# Nanobody changes at the surface of a DUF7344 protein

The target was a DUF7344 domain-containing protein from Halobacteria.

Target sequence: MDGDQLSLDTVFDLLSHSRRRHALAVLGNYDEPMTLADLADEVAVRQHEASLDEISAEEVADIYFRLYHKDVPKLTAADVVAYDQERDLVAADDNLDQCLEHFPARDE

Starting nanobody, numbered sequentially along the chain: QVQLVESGGGLVQPGGRLRLSCAASGFTFKVYIMQWYRQSPGTERELVAAISPSGRYTDYGDSVKGRFTISRDNAKTTVYLEMNSLKPEDTATYYCSANRGGREYWGRGTQVTVSS

Predicted structure:
């Protein structure tokens, strides 16, 4: 099988929310898996343009919720990230680079 | 010690209403995702609804969207499921769940039976 390349419609859907773009940018910079909790911290920093200690624990937890319930299922279904639920680890998967190629110039 | 105790289940006619409650203790409720799952005999558990720690964000299974509403009261450490327009297909054991960073806690479940 030639792999799971994405249609442009799918890529643009995945990139339609800044939260997902921030998450993918963070994962694109890492060579190793990271916890989804750590990814939420990094997304919070980028989204709020503030240090983590300036962002409430409740706001970071809400970002984790949206990553966990909305974004990770969507990204894993598209082979953009891999998620190990037992260890709470998320990592880049085969299609991440395709998404990064289409990042908007503005926020990334 | 973590406890999640569901209540409010029972027998109801099709088209009826029920409100489930889940009283939580033993953890910092306000930073946990709260969820309702259900399971019918011979099936796997499926997500019914989820609510973010602040209560601002929710998610619903497709089969219940528009009929069920999840809410939470962080002061009372309780999560609710308002169930409207109930159908026989909603018959299941309903479980409350709490999640933070991949760690999950589960309640014992409450039975909901929708039958004429």
């Amino acid at each position: 099988m030639d792999g799971d390349q994405l249609s442009l419609d799918t890529v643009f859907d995945l990139l339609s929310h800044s939260r997902r773009r921030h998450a993918l940018a963070v994962l694109g910079n890492y060579d190793e898996p990271m916890t989804l909790a750590d990814l939420a911290d990094e997304v919070a920093v980028r989204q709020h343009e503030a240090s983590l200690d300036e962002i409430s624990a409740e706001e970071v937890a809400d970002i984790y919720f949206r990553l966990y319930h909305k974004d990770v299922p969507k990204l894993t279904a598209a082979d953009v990230v891999a998620y190990d639920q037992e260890r709470d680890l998320v990592a880049a998967d085969d299609n991440l680079d395709q998404c990064l190629e289409h990042f908007p110039a503005r926020d990334e | 010690q973590v406890q999640l105790v569901e209540s409010g289940g029972g027998l109801v006619q099709p088209g009826g209403r029920l409100r489930l409650s889940c009283a939580a203790s033993g953890f910092t409720f306000k930073v946990y995702i709260m969820q309702w799952y259900r399971q019918s005999p011979g099936t796997e558990r499926e997500l019914v609804a989820a609510i973010s720690p602040s209560g601002r964000y929710t998610d619903y299974g497709d089969s219940v969207k528009g009929r069920f509403t999840i809410s939470r009261d962080n002061a009372k450490t309780t999560v609710y499921l308002e169930m409207n327009s109930l159908k026989p297909e909603d018959t299941a054991t309903y479980y409350c769940s709490a999640n933070r960073g991949g760690r999950e806690y589960w309640g014992r479940g409450t039975q909901v039976t929708v039958s004429s």

All structures and binding effects described here came from computation rather than experiment.

## G101→Y

The first mutant, G101→Y in CDR3, left the modelled interaction essentially unchanged. The glycine had only grazed the target's Y64 and D88, whereas the tyrosine lay against A37 and Y64. There was evidently room for a ring, but the added contact brought no clear benefit, and the starting design remained the baseline.

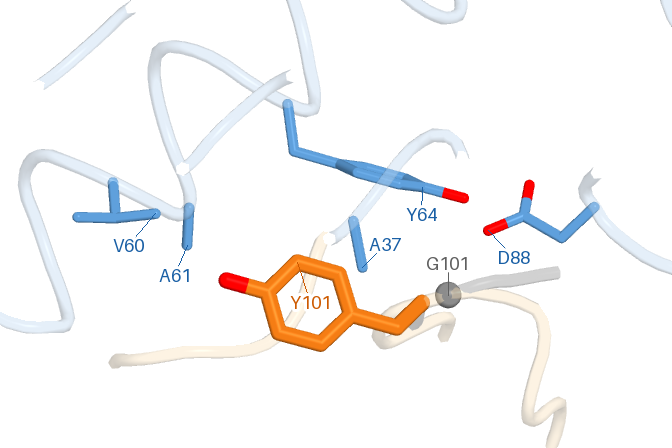
G101→Y near target A37, Y64 and D88, with the old side chain gray, the new one orange and target residues blue. In every panel, a dashed line is a polar contact in that particular model; the text goes by what most predictions agree on, which may be fewer bonds.

## I33→D + G102→L

Combining I33→D in CDR1 with G102→L in CDR3 gave a predicted loss. I33 had rested against the target's Y64, F65 and H69, and the backbone of G102 had hydrogen-bonded to Y64. The mutant could not be placed reliably. A carboxylate is a poor substitute for hydrocarbon among aromatic rings, and leucine restricts a backbone more than glycine does, so either change could have been responsible. Neither was kept.

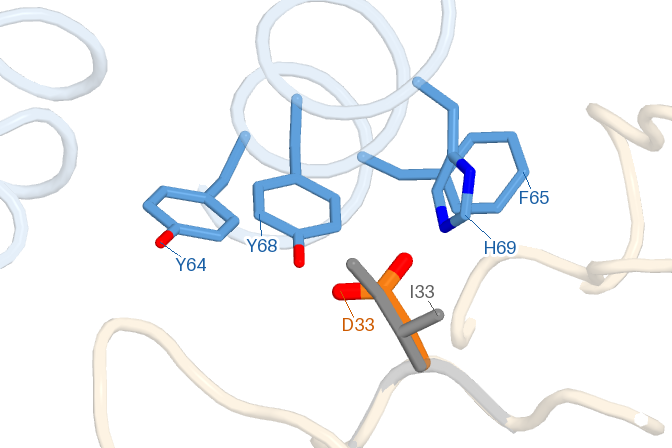
I33→D beside target Y64, F65 and H69, with the mutant laid onto the earlier pose.

## S52→T

The calculation strongly disfavored S52→T. This CDR2 serine had hydrogen-bonded to the target's D62 while sitting against F65. Threonine keeps the hydroxyl and adds only a methyl group, yet no dependable binding geometry emerged. That suggested a tight site with little room for a branched side chain, and the serine stayed.

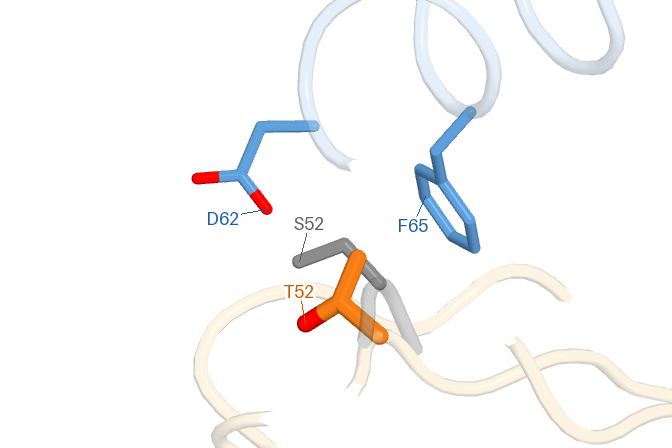
S52→T next to target D62 and F65.

## R56→N + D59→P

With R56→N + D59→P, both in CDR2, the modelled interaction became much weaker. The baseline had salt bridges from R56 to the target's D62 and from D59 to the target's K70. The mutant, whose position on the target was uncertain, had neither charge, and proline might also have distorted the backbone. These effects could not be separated, and both changes were dropped.

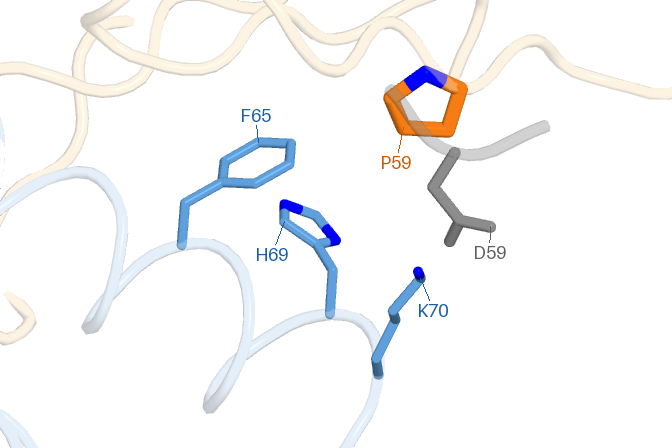
D59→P near target F65, H69 and K70.

## S52→D

S52→D produced a large predicted loss. In place of a hydroxyl that donated a hydrogen bond to the target's D62, aspartate offered a second negative charge, right beside the ring of F65. The complex was too uncertain to read new contacts from. Repulsion was plausible, but since neutral threonine had also fared badly, crowding was the simpler shared explanation. The baseline kept S52.

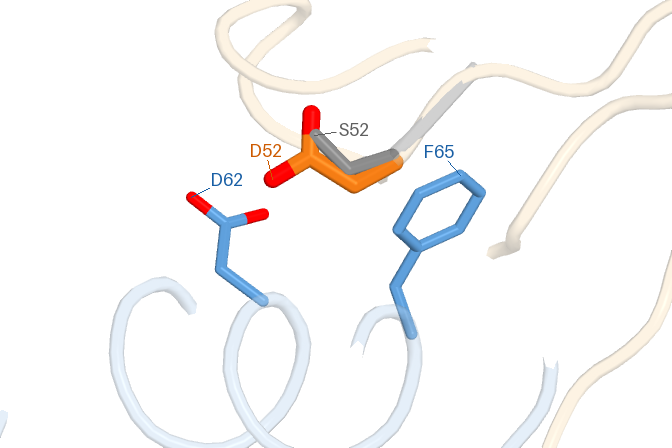
S52→D beside target D62 and F65, with the mutant superposed on the earlier pose.

## S54→T + Y57→D

The CDR2 pair S54→T + Y57→D was favored by the calculation. T54 preserved the serine's backbone and side-chain hydrogen bonds to the target's D62, and leaned on that residue instead of E58. Y57 had lain across the target's D62, F65 and R66; D57 still touched the latter two and made a salt bridge with R66, although it also came close to the like charge of D62.

Elsewhere, the binder's K30 gained a salt bridge to target E58, and V31 met target A57. The hydrogen bond from S52 to target D62 and the bridge from D59 to target K70 were lost. Pairing with R66 may have helped, but neither change was tested alone. This mutant became the baseline.

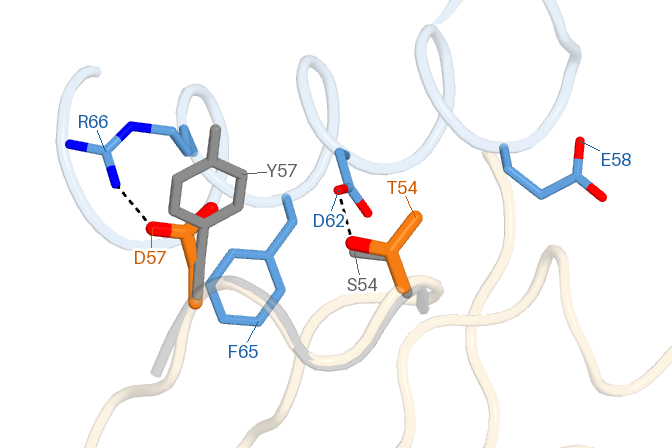
S54→T and Y57→D facing target E58, D62, F65 and R66.

## P53→Y + D57→E

A large predicted loss followed P53→Y + D57→E. The CDR2 proline had fitted against the target's A61 and D62, while D57 held the bridge to R66. No trustworthy arrangement was found for the mutant. Tyrosine may have been too bulky against the helix, or the longer glutamate may have put its charge in a less useful place. The baseline stood.

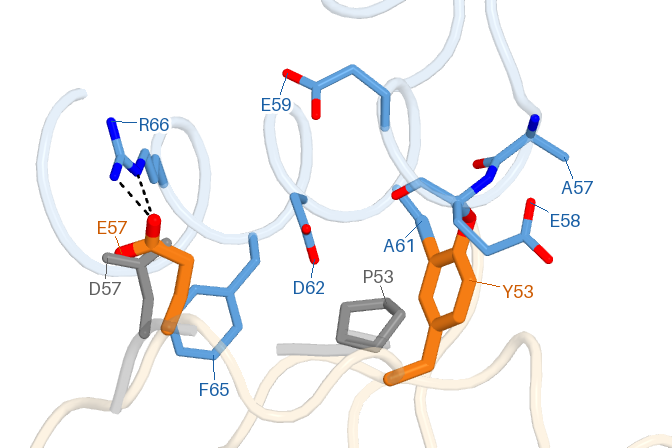
P53→Y and D57→E near target A61, D62, F65 and R66.

## R56→H + D57→Q

The modelled interaction weakened with R56→H + D57→Q. In the baseline, R56 formed salt bridges with the target's E59 and D62, and D57 with the target's R66. Histidine is shorter than arginine and mostly neutral, and glutamine is uncharged, so the mutant probably sacrificed this charge pairing, although its placement was too doubtful to confirm that. Both changes were discarded.

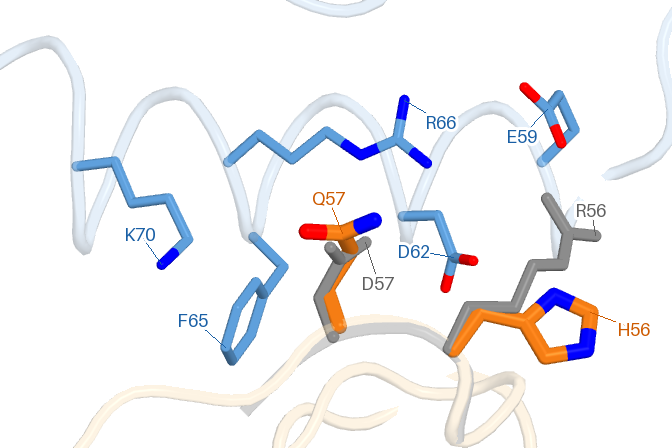
R56→H and D57→Q opposite target E59, D62 and R66.

## I33→V + S52→Y

I33→V + S52→Y was disfavored by the calculation and left without a well-defined binding mode. Both original residues had touched the target's F65, and I33 had also reached Y64. Valine shortens one side chain while tyrosine greatly enlarges the other. The result was consistent with limited space at position 52, though reduced contact at 33 could also have contributed. Neither change went forward.

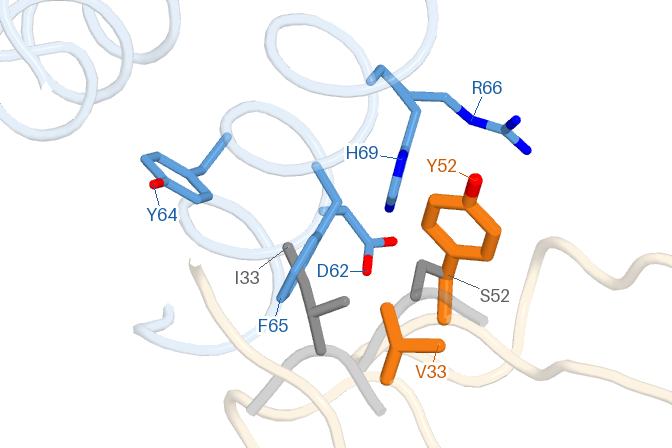
I33→V and S52→Y around target D62, Y64, F65 and H69.

## G101→D

G101→D made no appreciable difference to the modelled interaction. The glycine had been at the fringe of the target's A37, Y64 and D88, and the aspartate settled against A37 alone. It found no charged partner, and the acidic D88 imposed no evident penalty. The baseline retained glycine.

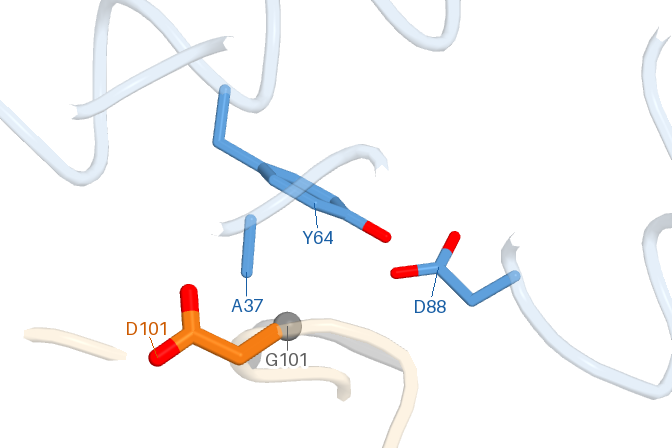
G101→D near target A37, Y64 and D88.

## P53→Q + G101→Y

With P53→Q + G101→Y, the modelled interaction became much stronger. Q53 kept the proline's contact with the target's A61 but not with D62, and Y101 lay against A37 and Y64, where glycine had made only glancing contact. The binder's Q35 gained contact with target H69, while K30 and V31 lost their holds on target E58 and A57.

G101→Y alone had been neutral in the starting design, so the tyrosine could not simply be credited. Replacing proline may have let CDR2 relax, or the ring may have become useful in the altered background. Both changes entered the baseline.

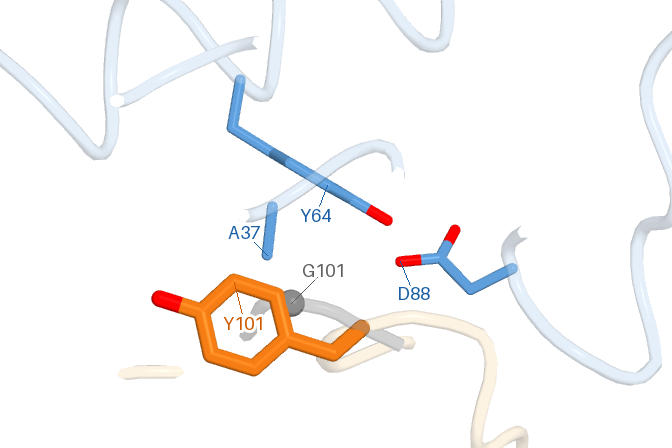
G101→Y alongside target A37, Y64 and D88.

## E104→D

Shortening a CDR3 side chain, E104→D, gave a predicted gain. The glutamate had only brushed the target's Y68 and Q85, whereas the aspartate hydrogen-bonded to Q85. The binder's I33 also regained contact with target H69. With the charge unchanged, the likely advantage was geometry, a shorter and less flexible side chain presenting its carboxylate at a suitable distance. The change was carried into the baseline.

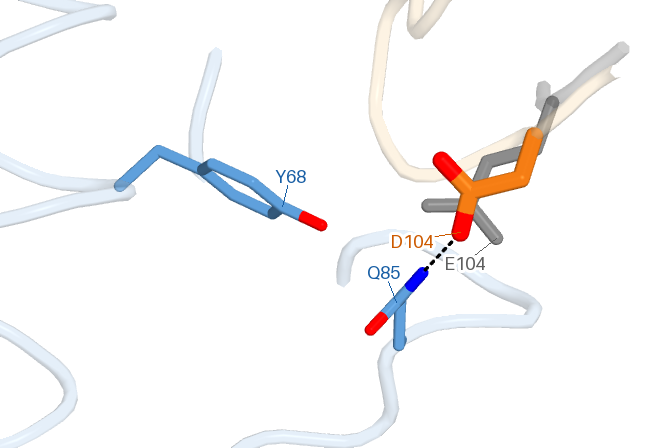
E104→D beside target Y68 and Q85.

## N99→R

The calculation disfavored N99→R in CDR3. The asparagine had rested on the target's Y68 and hydrogen-bonded to it. Arginine kept those interactions, added hydrogen bonds to Y83 and the backbone of Q85, and formed a salt bridge with D88. However, the binder's D104 and G102 backbone both lost the hydrogen bonds they made to target Q85 in the baseline. The long side chain appeared to displace interactions worth more than those it added, so N99 stayed.

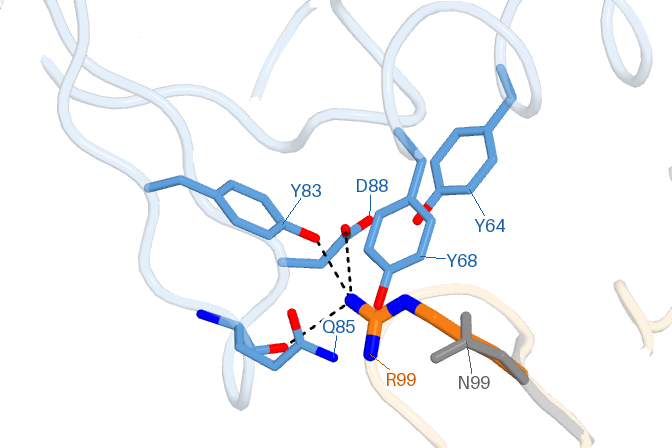
N99→R among target Y68, Y83, Q85 and D88.

## K30→S

K30→S in CDR1 brought neither a predicted gain nor a loss. The lysine's earlier bridge to the target's E58 had already disappeared from the baseline, and neither lysine nor serine made a persistent contact. The change was not adopted.

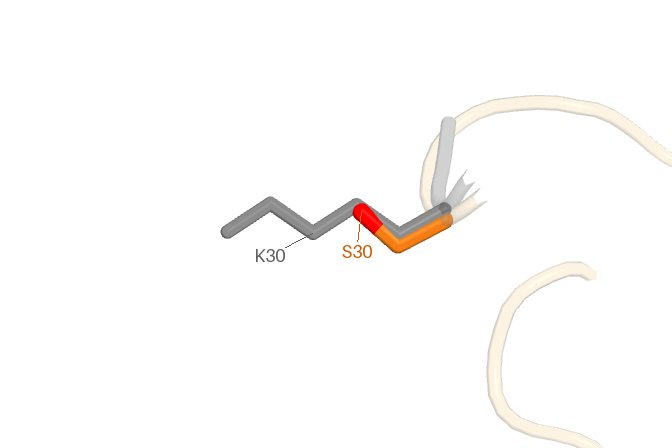
K30→S, with no target residue close enough to draw.

## R100→Y

The modelled interaction was about the same after R100→Y. Although this CDR3 position lay between two contacting residues, neither arginine nor tyrosine engaged the target consistently. That probably explained why exchanging a charge for a ring mattered so little, and the baseline kept R100.

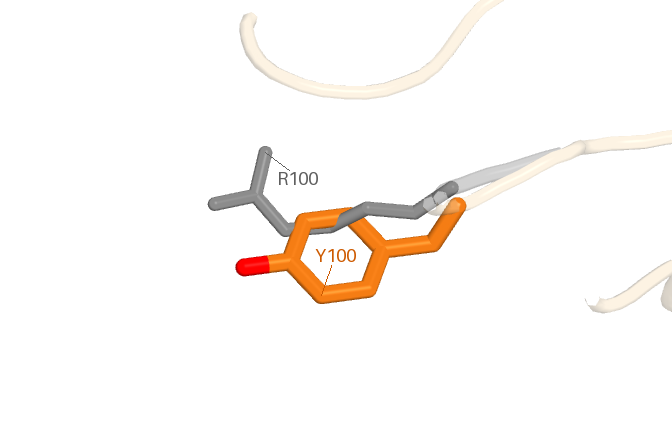
R100→Y, with no target residue within drawing range.

## Y101→W + G102→Q

Y101→W + G102→Q was strongly disfavored by the calculation. Y101 had lain against the target's A37 and Y64, and the G102 backbone had hydrogen-bonded to Q85. The mutant could not be positioned with any certainty. Tryptophan might have overfilled the site, or glutamine might have disturbed a loop shape that depended on glycine. Both were set aside.

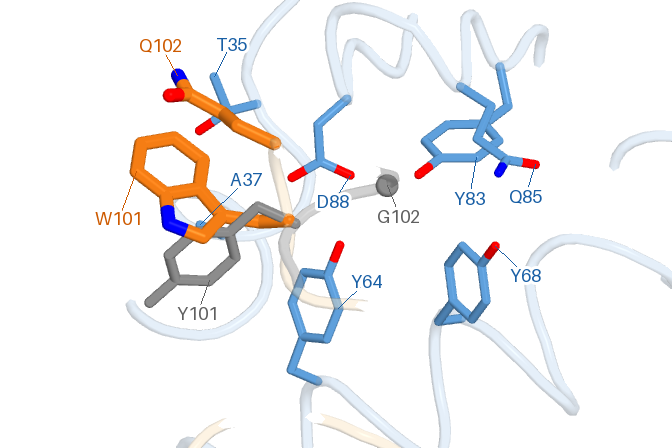
Y101→W and G102→Q near target A37, Y64 and Q85, with the mutant laid onto the earlier pose.

## V31→D

The calculation was indifferent to V31→D. This CDR1 valine no longer had a steady contact with the target, and aspartate made none either. The position seemed to lie outside the working interface, and the baseline was left alone.

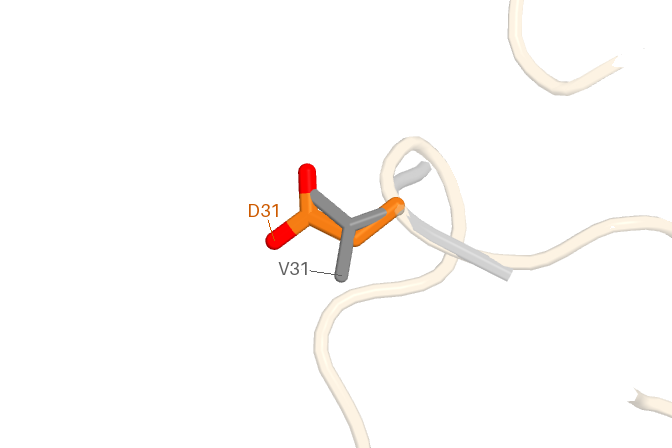
V31→D, with no target residue near enough to show.

## A50→G + Y101→I

For A50→G + Y101→I, the predicted loss was large. The methyl group of A50 in CDR2 had fitted against the target's F65 and H69, which glycine scarcely reached. I101 touched target A37 and D88 but gave up the tyrosine's contact with Y64. The binder's I33 also lost target H69, and G102 lost its hydrogen bond to target Q85, while D59 gained one to H69. Poorer packing against the aromatic patch was a reasonable explanation, though the two changes could not be weighed separately. Neither was retained.

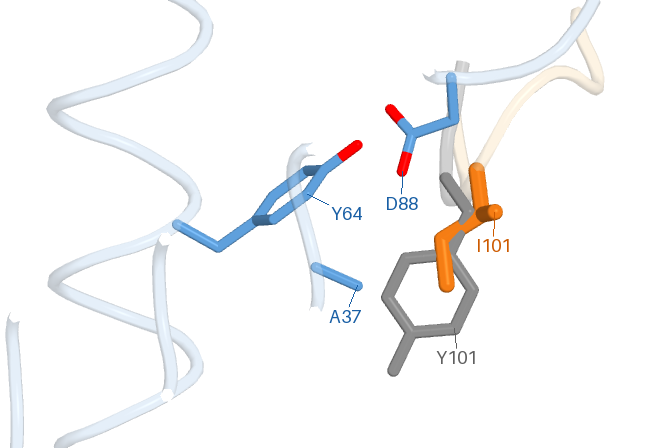
Y101→I beside target A37, Y64 and D88.

## I33→L + G102→D

The modelled interaction became far weaker with I33→L + G102→D. I33 had spanned the target's Y64, F65 and H69, and G102 had supplied a backbone hydrogen bond to Q85. No reliable complex was obtained. Leucine keeps the hydrophobicity of isoleucine but alters its shape, while aspartate adds bulk and charge where there was no side chain. Either could have spoiled the fit, and the baseline was unchanged.

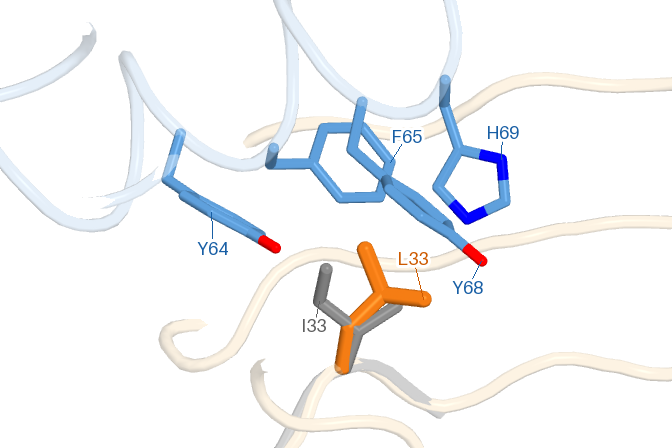
I33→L near target Y64, F65 and H69, with the mutant superposed on the earlier pose.

## The resulting design and what the target favors

The best design carried P53→Q + S54→T + Y57→D + G101→Y + E104→D. It showed a large predicted gain over the start, and its interface was modelled with confidence.

Final sequence: QVQLVESGGGLVQPGGRLRLSCAASGFTFKVYIMQWYRQSPGTERELVAAISQTGRDTDYGDSVKGRFTISRDNAKTTVYLEMNSLKPEDTATYYCSANRYGRDYWGRGTQVTVSS

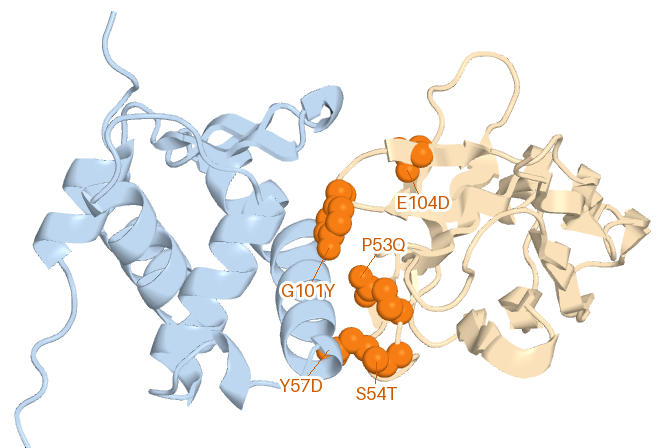
The final complex, with the target pale blue, the binder pale orange and side chains that differ from the start as orange spheres.

The predictions favored close-fitting, modest side chains over the target's helical Y64, F65 and H69. The binder's I33, A50 and S52 covered this patch, with Q35 and framework L47 meeting H69. Small serine was preferred at 52, where both single replacements gave large predicted losses. Isoleucine at 33 and alanine at 50 looked worth keeping, although they were only changed in pairs.

Along the same helix, the calculation favored a polar CDR2 with matched charges: T54 hydrogen-bonding to target D62, R56 pairing with D62, and D57 pairing with target R66. Q53 rested on target A61, and the backbone of T58 bonded to target K70. Both pairs of changes that removed R56 were disfavored.

In CDR3, the favored arrangement had N99 on target Y68, Y101 against target A37 and Y64, and both the G102 backbone and the short D104 bonding to target Q85. Every mutant lacking G102 was disfavored, though each carried another change. The single changes at binder positions 30, 31 and 100 made little predicted difference. Above all, the predictions argued against crowding position 52, stripping the CDR2 charges, or adding contacts at the expense of the hydrogen bonds to target Q85.